Fitting a nanobody to a DnaA N-terminal domain-containing protein

The site on this protein, from an unclassified Bosea, mixes aliphatic and aromatic side chains with arginines and polar groups. A binder must cover the greasy patches without leaving charges or hydrogen-bonding groups stranded, away from water and without partners. The structures and outcomes below all reflect a prediction model's view of the interface, and none comes from the lab.

Target: MAVVPWYDEDDFADLLAIGGHDTDPRQSYQIWYRSAMQSVDDLLRAGNAVAFVTIKPQAYVTWLAGRENTPEMRRRYAEHLATEPREKADAAEANRLG

Starting nanobody: QVQLQESGGGLVQAGGSLRLSCAASERTFSDYDFGWFRQAPGREREFLAQIFVRIDETYYAESVKDRTTISRDNAKNTVYLEMNNLNADDTGIYFCAAQKFDIFAPTPEFDYWGQGTQVTVSS

Structure prediction before any mutation:
Amino acid sequence: MAVVPWYDEDDFADLLAIGGHDTDPRQSYQIWYRSAMQSVDDLLRAGNAVAFVTIKPQAYVTWLAGRENTPEMRRRYAEHLATEPREKADAAEANRLG
Amino acid sequence: QVQLQESGGGLVQAGGSLRLSCAASERTFSDYDFGWFRQAPGREREFLAQIFVRIDETYYAESVKDRTTISRDNAKNTVYLEMNNLNADDTGIYFCAAQKFDIFAPTPEFDYWGQGTQVTVSS
């Protein structure tokens, strides 16, 4: 089972702001999406099952609690979401959006 | 762990062109995405172009896109930058950068950098 983070297009402006990037959100999303789909295709062809976890920018920032926004922290957050029951993960995400 | 070496810099006349090369040491060159940056004295490093090797896509900074081309030769493990119609504002140190694609990173976060090559544009 491979845990794959998923970012929604509508969230890309917020994601870029968190990372300190000043690029076009739509173009950045398209590039990421194509690269991510290639990685998912590679995982499936290798025989892996894939579990998608949607990362919401505001919930991630709340969970980060002032820690540095690094690729490792994004991976840890995705793994955290994947280990929660769907009901609990949805509730926790909603509570963090304040 | 990839090592990068830029070449092709030097003195260029205004209105001329440059062609820079970035040789990569890693045998799995196609696993990396590459970017070109430059830095003028006393200024912040500026993004110019990047190539996403795995999906064969390119992206350019708006300020230079009409006169700039990034390309690659997988057999030589080399990425190129061509820039035309140079002017004095193009003077600076040009850097090649690379990263392995990371699905957890919404935008590229370049981890590997070359030493840079100086380009000086004279009138």

Numbering is sequential along each chain, not by an antibody scheme. Mutated residues belong to the binder, and the partners they touch belong to the target. Each mutant is built on and compared with the baseline, the best design so far.

1. F104W and T107G alter CDR3. F104 rests against P5, R74, R75 and A78, with backbone hydrogen bonds to Y7 and R74, while T107 touches L16 and hydrogen-bonds to H21. The mutant is predicted to bind worse. W104 reaches V3, V4 and E79 but loses those backbone bonds, and G107 leaves L16 and H21, bonding to Q27 through its backbone. The larger ring may displace the loop, though the missing threonine could also matter.

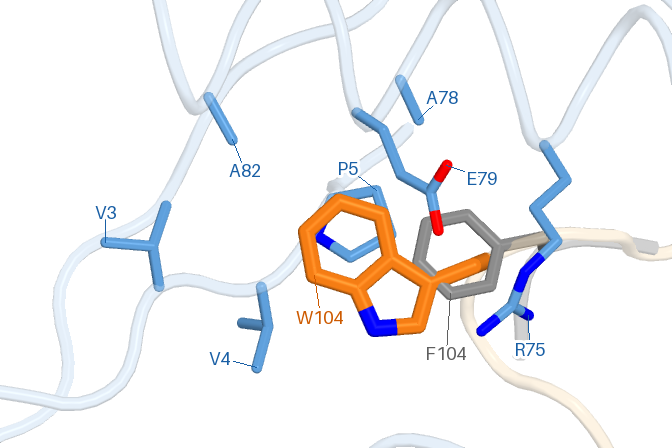
F104W near target V3, P5, R75 and A78, with the old side chain gray, the new one orange and target residues blue. Dashes in these pictures mark polar contacts in a single prediction; the discussion ignores those that don't recur across predictions.

2. R54W is paired with F104Y. In CDR2, R54 lies against Q38, hydrogen-bonds to S39 and forms a salt bridge with D42; F104 sits between P5 and the R74 helix. Predicted binding is sharply reduced. The model cannot place the binder reliably, so the lost charge and the added hydroxyl are only suspects.

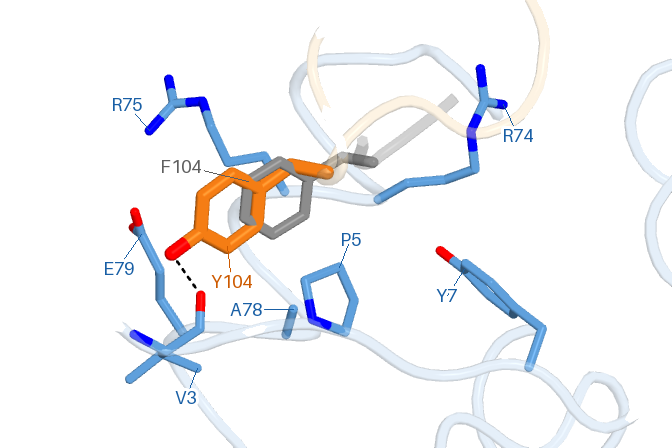
F104Y with target P5, Y7, R74, R75 and A78.

3. F52M and Y59F change CDR2 residues that both touch I31, with Y59 also contacting and hydrogen-bonding to Q27. Predicted binding is essentially unchanged, and the baseline stays. Both replacements still meet I31, although F59 loses Q27. This suggests that the tyrosine's hydrogen bond is dispensable here.

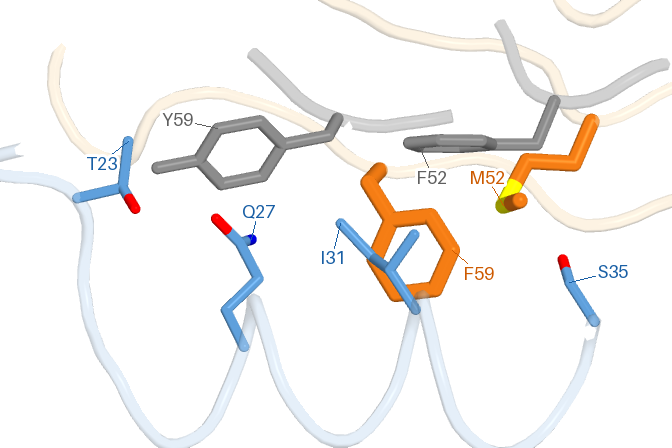
Y59F and F52M with target Q27, I31 and S35.

4. Next come F52I, F101S and P106V. F52 touches I31; in CDR3, F101 covers W32, S35 and A36, and P106 meets Y7, F12 and R74. The modelled interaction gets much weaker. The binder shifts, I52 only grazes I31, and S101 has no stable partner, although V106 gains L15 and W32. Stripping the aromatic cover from W32 is a plausible cause, but it is not tested alone.

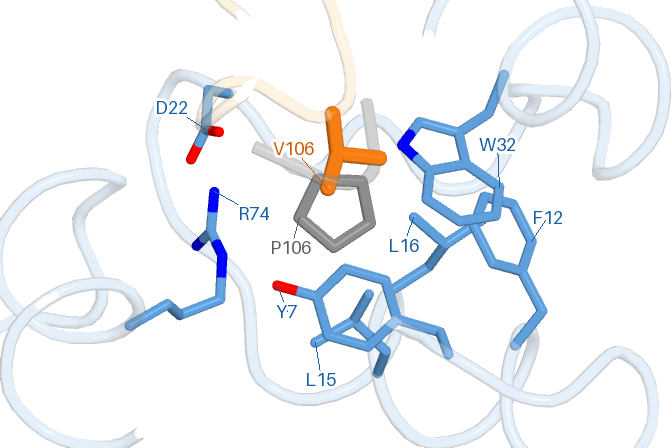
P106V with target Y7, F12, L15 and W32.

5. I103V, A105E and P106A all fall in CDR3. I103 contacts V4, P5, W32 and A36 and makes a backbone hydrogen bond to W32. A105 brushes W32 and R74, and P106 meets Y7, F12 and R74. The combination is expected to hurt. E105 forms a salt bridge with R74, but V103 loses V4 and W32, and A106 touches only L15. The new ion pair apparently cannot repay the lost hydrophobic packing.

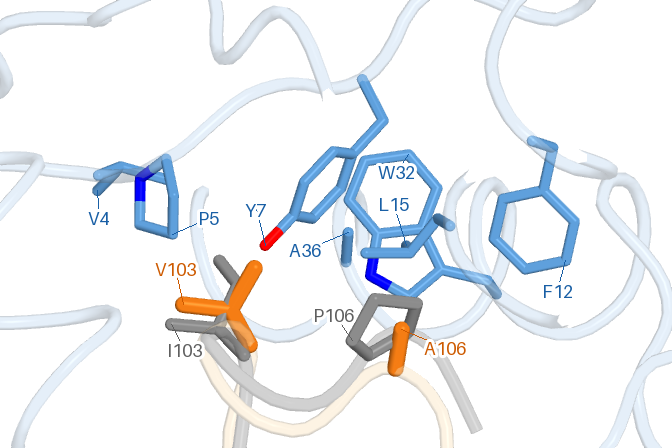
I103V and P106A with target P5, F12, L15, W32 and A36.

6. I103V returns with P108T. I103 spans V4, P5, W32 and A36, whereas P108, also in CDR3, hardly reaches H21. This mutant is far inferior by the score. In a shifted pose, V103 lies against A36 and S39, T108 meets D24 and P25, and the binder's I55 and E57 stop packing against R34. Both valine mutants lose the W32 contact, hinting that isoleucine's extra carbon matters; removing a proline may also loosen the loop.

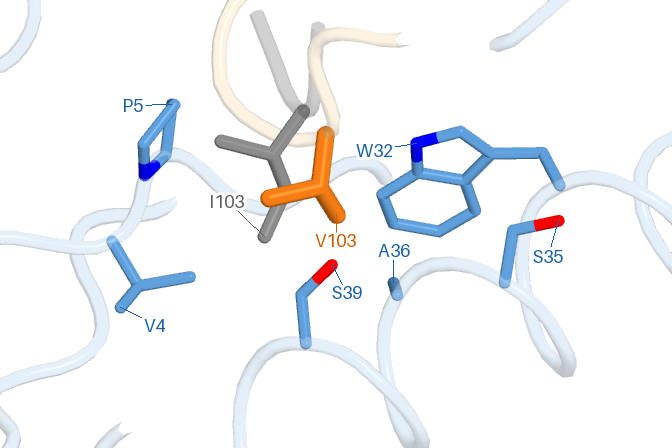
I103V with target P5, W32, A36 and S39.

7. F101W, F104V and P108Y replace the ring over W32, S35 and A36, the ring between P5 and the R74 helix, and the proline near H21. Predicted binding is reduced. W101 keeps its partners and hydrogen-bonds to S39, and Y108 engages Q27. However, V104 no longer reaches A78, and the binder loses its T107 bond to H21 and its E109 salt bridge to R74. Valine may underfill the space, though any of the three could be responsible.

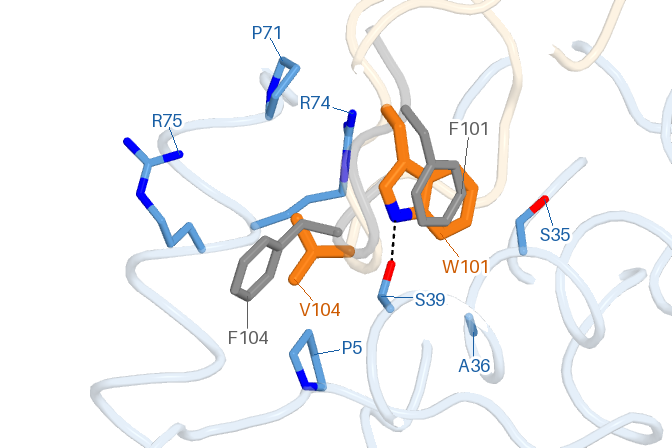
F104V and F101W with target P5, A36, S39, R74 and R75.

8. R54F and Y59G act on CDR2, where R54 engages Q38, S39 and D42, and Y59 engages Q27 and I31. The modelled interaction gets weaker. F54 retains only Q38, and G59 makes no lasting contact. The likely costs are an acid left without its cation and less cover for I31.

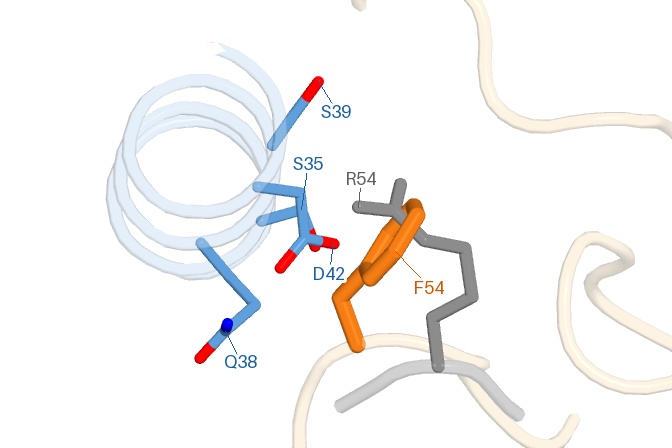
R54F with target Q38, S39 and D42.

9. Y59N and F104Q put amides in place of the rings at Q27 and I31 and between P5 and the R74 helix. The mutant is inferior by the score. N59 keeps I31, but Q104 merely skims its surroundings, the pose moves, and the binder's I103 loses P5 and its bond to W32. A flexible, polar side chain probably holds this spot poorly.

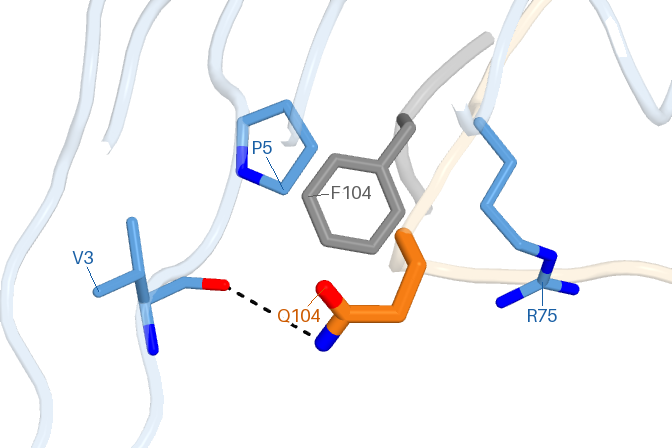
F104Q with target V3, P5 and R75, the old binder laid onto the new pose.

10. F52M is combined with I55L, at CDR2 positions touching I31 and R34 respectively. The pair is expected to hurt. M52 keeps I31 and L55 adds Q38, yet the binder's F104 loses its packing on R74 and its backbone bonds. Since F52M was tolerated in mutant 3, suspicion falls on I55L, but the local contacts do not explain the distant effect.

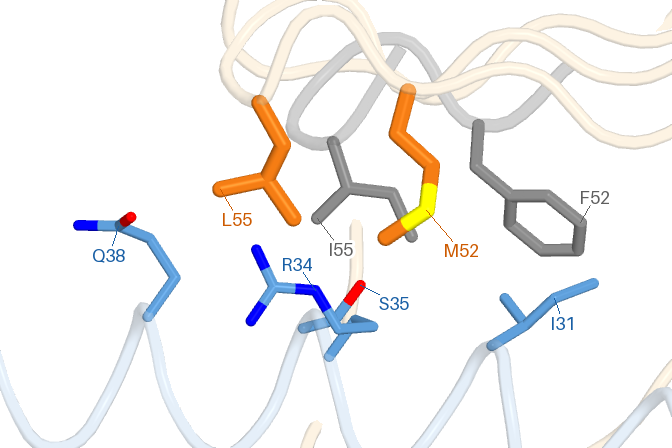
I55L and F52M with target I31, R34 and Q38.

11. R54K alone changes the cation that meets Q38, S39 and D42. It is predicted to bind worse. K54 preserves Q38 and the salt bridge but not the S39 hydrogen bond; elsewhere, the binder's Y59 leaves Q27 and I31, and its T107 leaves L16. In this background, arginine's broader hydrogen-bonding group may help hold the binder in register.

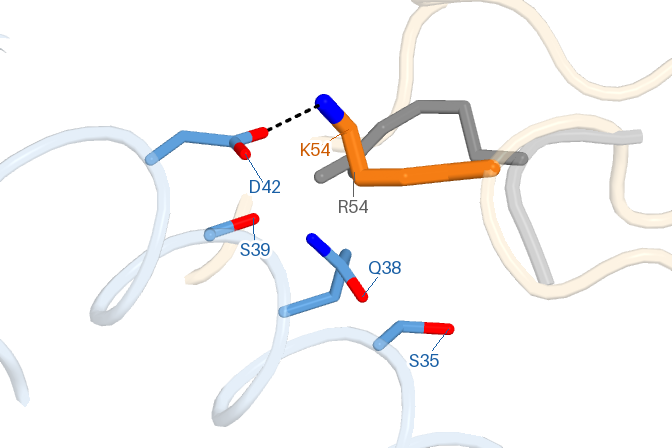
R54K with target Q38, S39 and D42.

12. F104N, also alone, replaces the ring contacting P5, R74, R75 and A78. Predicted binding is reduced. N104 makes only glancing contacts, and as the binder shifts, its Y59 leaves Q27 and I31. This isolated change suggests that the phenyl ring steadies the whole pose.

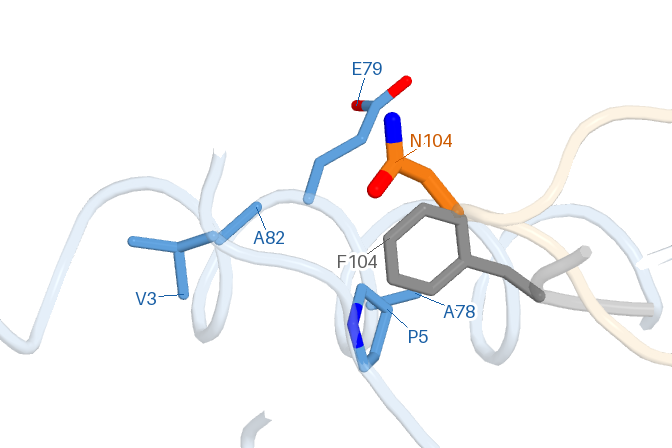
F104N with target V3, P5 and A78, the old binder laid onto the new pose.

13. D31K, P106L and T107I arrive together. The binder's D31, in CDR1, has no regular partner; P106 meets Y7, F12 and R74, and T107 meets L16 and H21. The modelled interaction gets stronger, and all three mutations enter the baseline. L106 contacts F12, L15, L16 and R74, I107 leans on H21, and K31 stays unengaged. The binder's F104 gains P71 but loses its bond to Y7, and its E109 salt bridge to R74 disappears. Fuller hydrophobic packing plausibly outweighs these polar losses, though no single mutation can claim the credit.

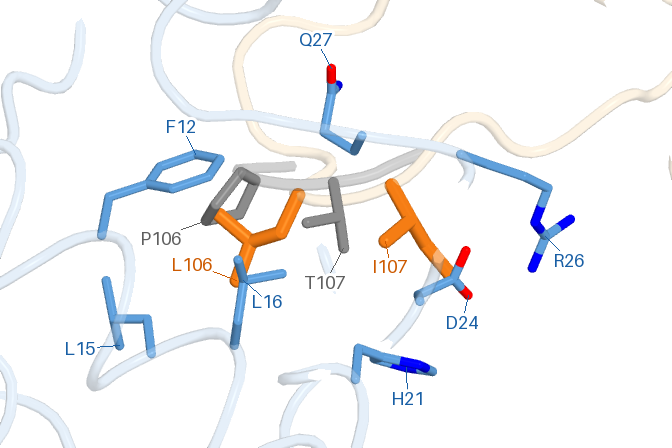
P106L and T107I with target F12, L15, L16 and H21.

14. F52L and R54K are applied to this baseline. F52 touches I31, while R54 now contacts Q38 and hydrogen-bonds to S39 and the S35 backbone, without bridging to D42. The mutant is superior by the score, and both mutations are kept. L52 lightly touches I31, R34 and S35. K54 restores the D42 salt bridge despite the like charge of the target's nearby R45, and the binder's framework Y60 gains a backbone bond to Q27. Lysine may suit this setting, unlike that of mutant 11, because here it adds a salt bridge; F52L could contribute too.

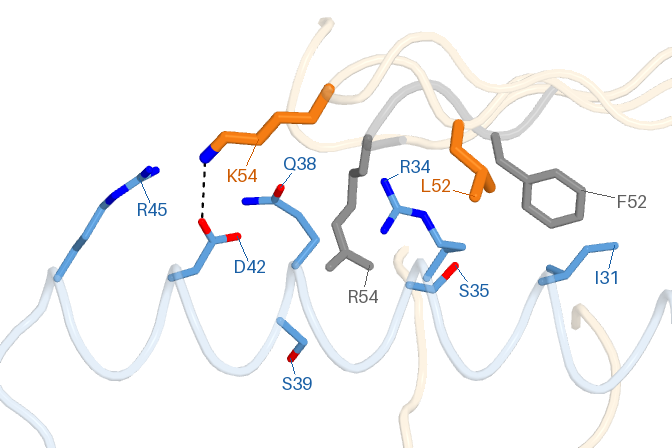
R54K and F52L with target I31, S35, Q38, D42 and R45.

15. Q99H changes a CDR3 residue with no consistent target contact. Predicted binding is improved, so H99 joins the baseline. It finds no steady partner either, and the contacts leave the gain unexplained.

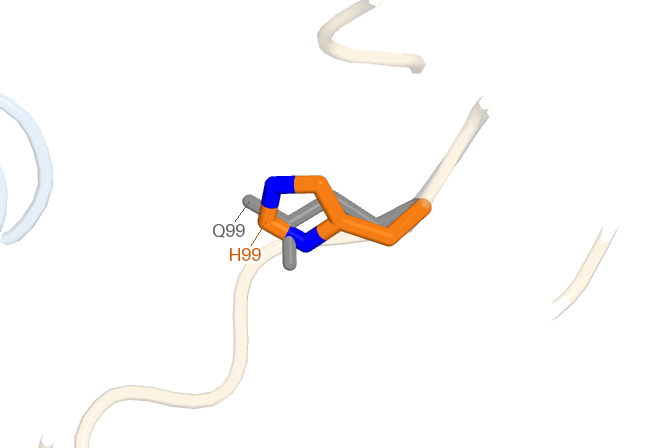
Q99H, with no target residue close enough to draw.

16. Y59F, F104S and L106W are tried together. Y59 lies against Q27 and I31, F104 against P5, P71, R74, R75 and A78, and L106 against F12, L15, L16 and R74. The mutant is predicted to bind far worse. F59 meets Q30 and I31, and S104 offers only a hydrogen bond to R75. W106 trades F12 and L16 for the target's Y7, I18 and Y60, while the binder's I103 leaves P5 and W32. Losing one ring and adding a bulky one nearby probably unseats CDR3.

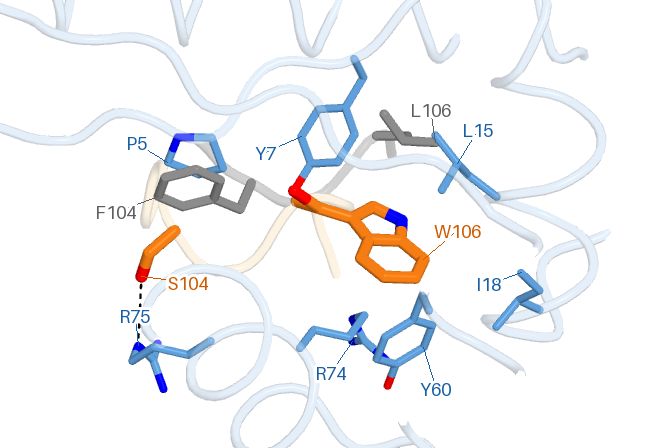
L106W and F104S with target P5, Y7, L15, R74 and R75, the old binder laid onto the new pose.

The best design is mutant 15, carrying D31K, F52L, R54K, Q99H, P106L and T107I. It has a confidently modelled interface and is predicted to bind far better than the starting nanobody.

Final nanobody: QVQLQESGGGLVQAGGSLRLSCAASERTFSKYDFGWFRQAPGREREFLAQILVKIDETYYAESVKDRTTISRDNAKNTVYLEMNNLNADDTGIYFCAAHKFDIFALIPEFDYWGQGTQVTVSS

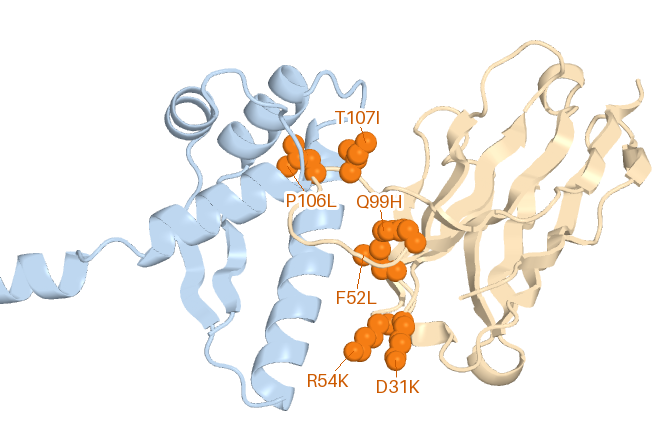
The final complex, target pale blue and binder pale orange, with side chains that differ from the start as orange spheres.

For this target, the predictions favor a hydrophobic CDR3. The binder's F101 and I103 cover the target's W32 and A36, and F104 fits between P5 and the R74 helix; every mutant that replaces F104 fares worse. Leucine at 106 suits the target's F12, L15 and L16, with I107 beside H21. H99 is favored for reasons the contacts do not show.

In CDR2, the predictions favor nonpolar cover for the target's I31 from positions 52 and 59, the binder's I55 and E57 against R34, and a cation at 54 that reaches D42, with lysine or arginine depending on context. They argue against shrinking 101 or 103, putting polar or larger side chains at 104, removing the charge at 54, and trading hydrophobic fit for an extra polar bond, although most of these changes appear only in combination.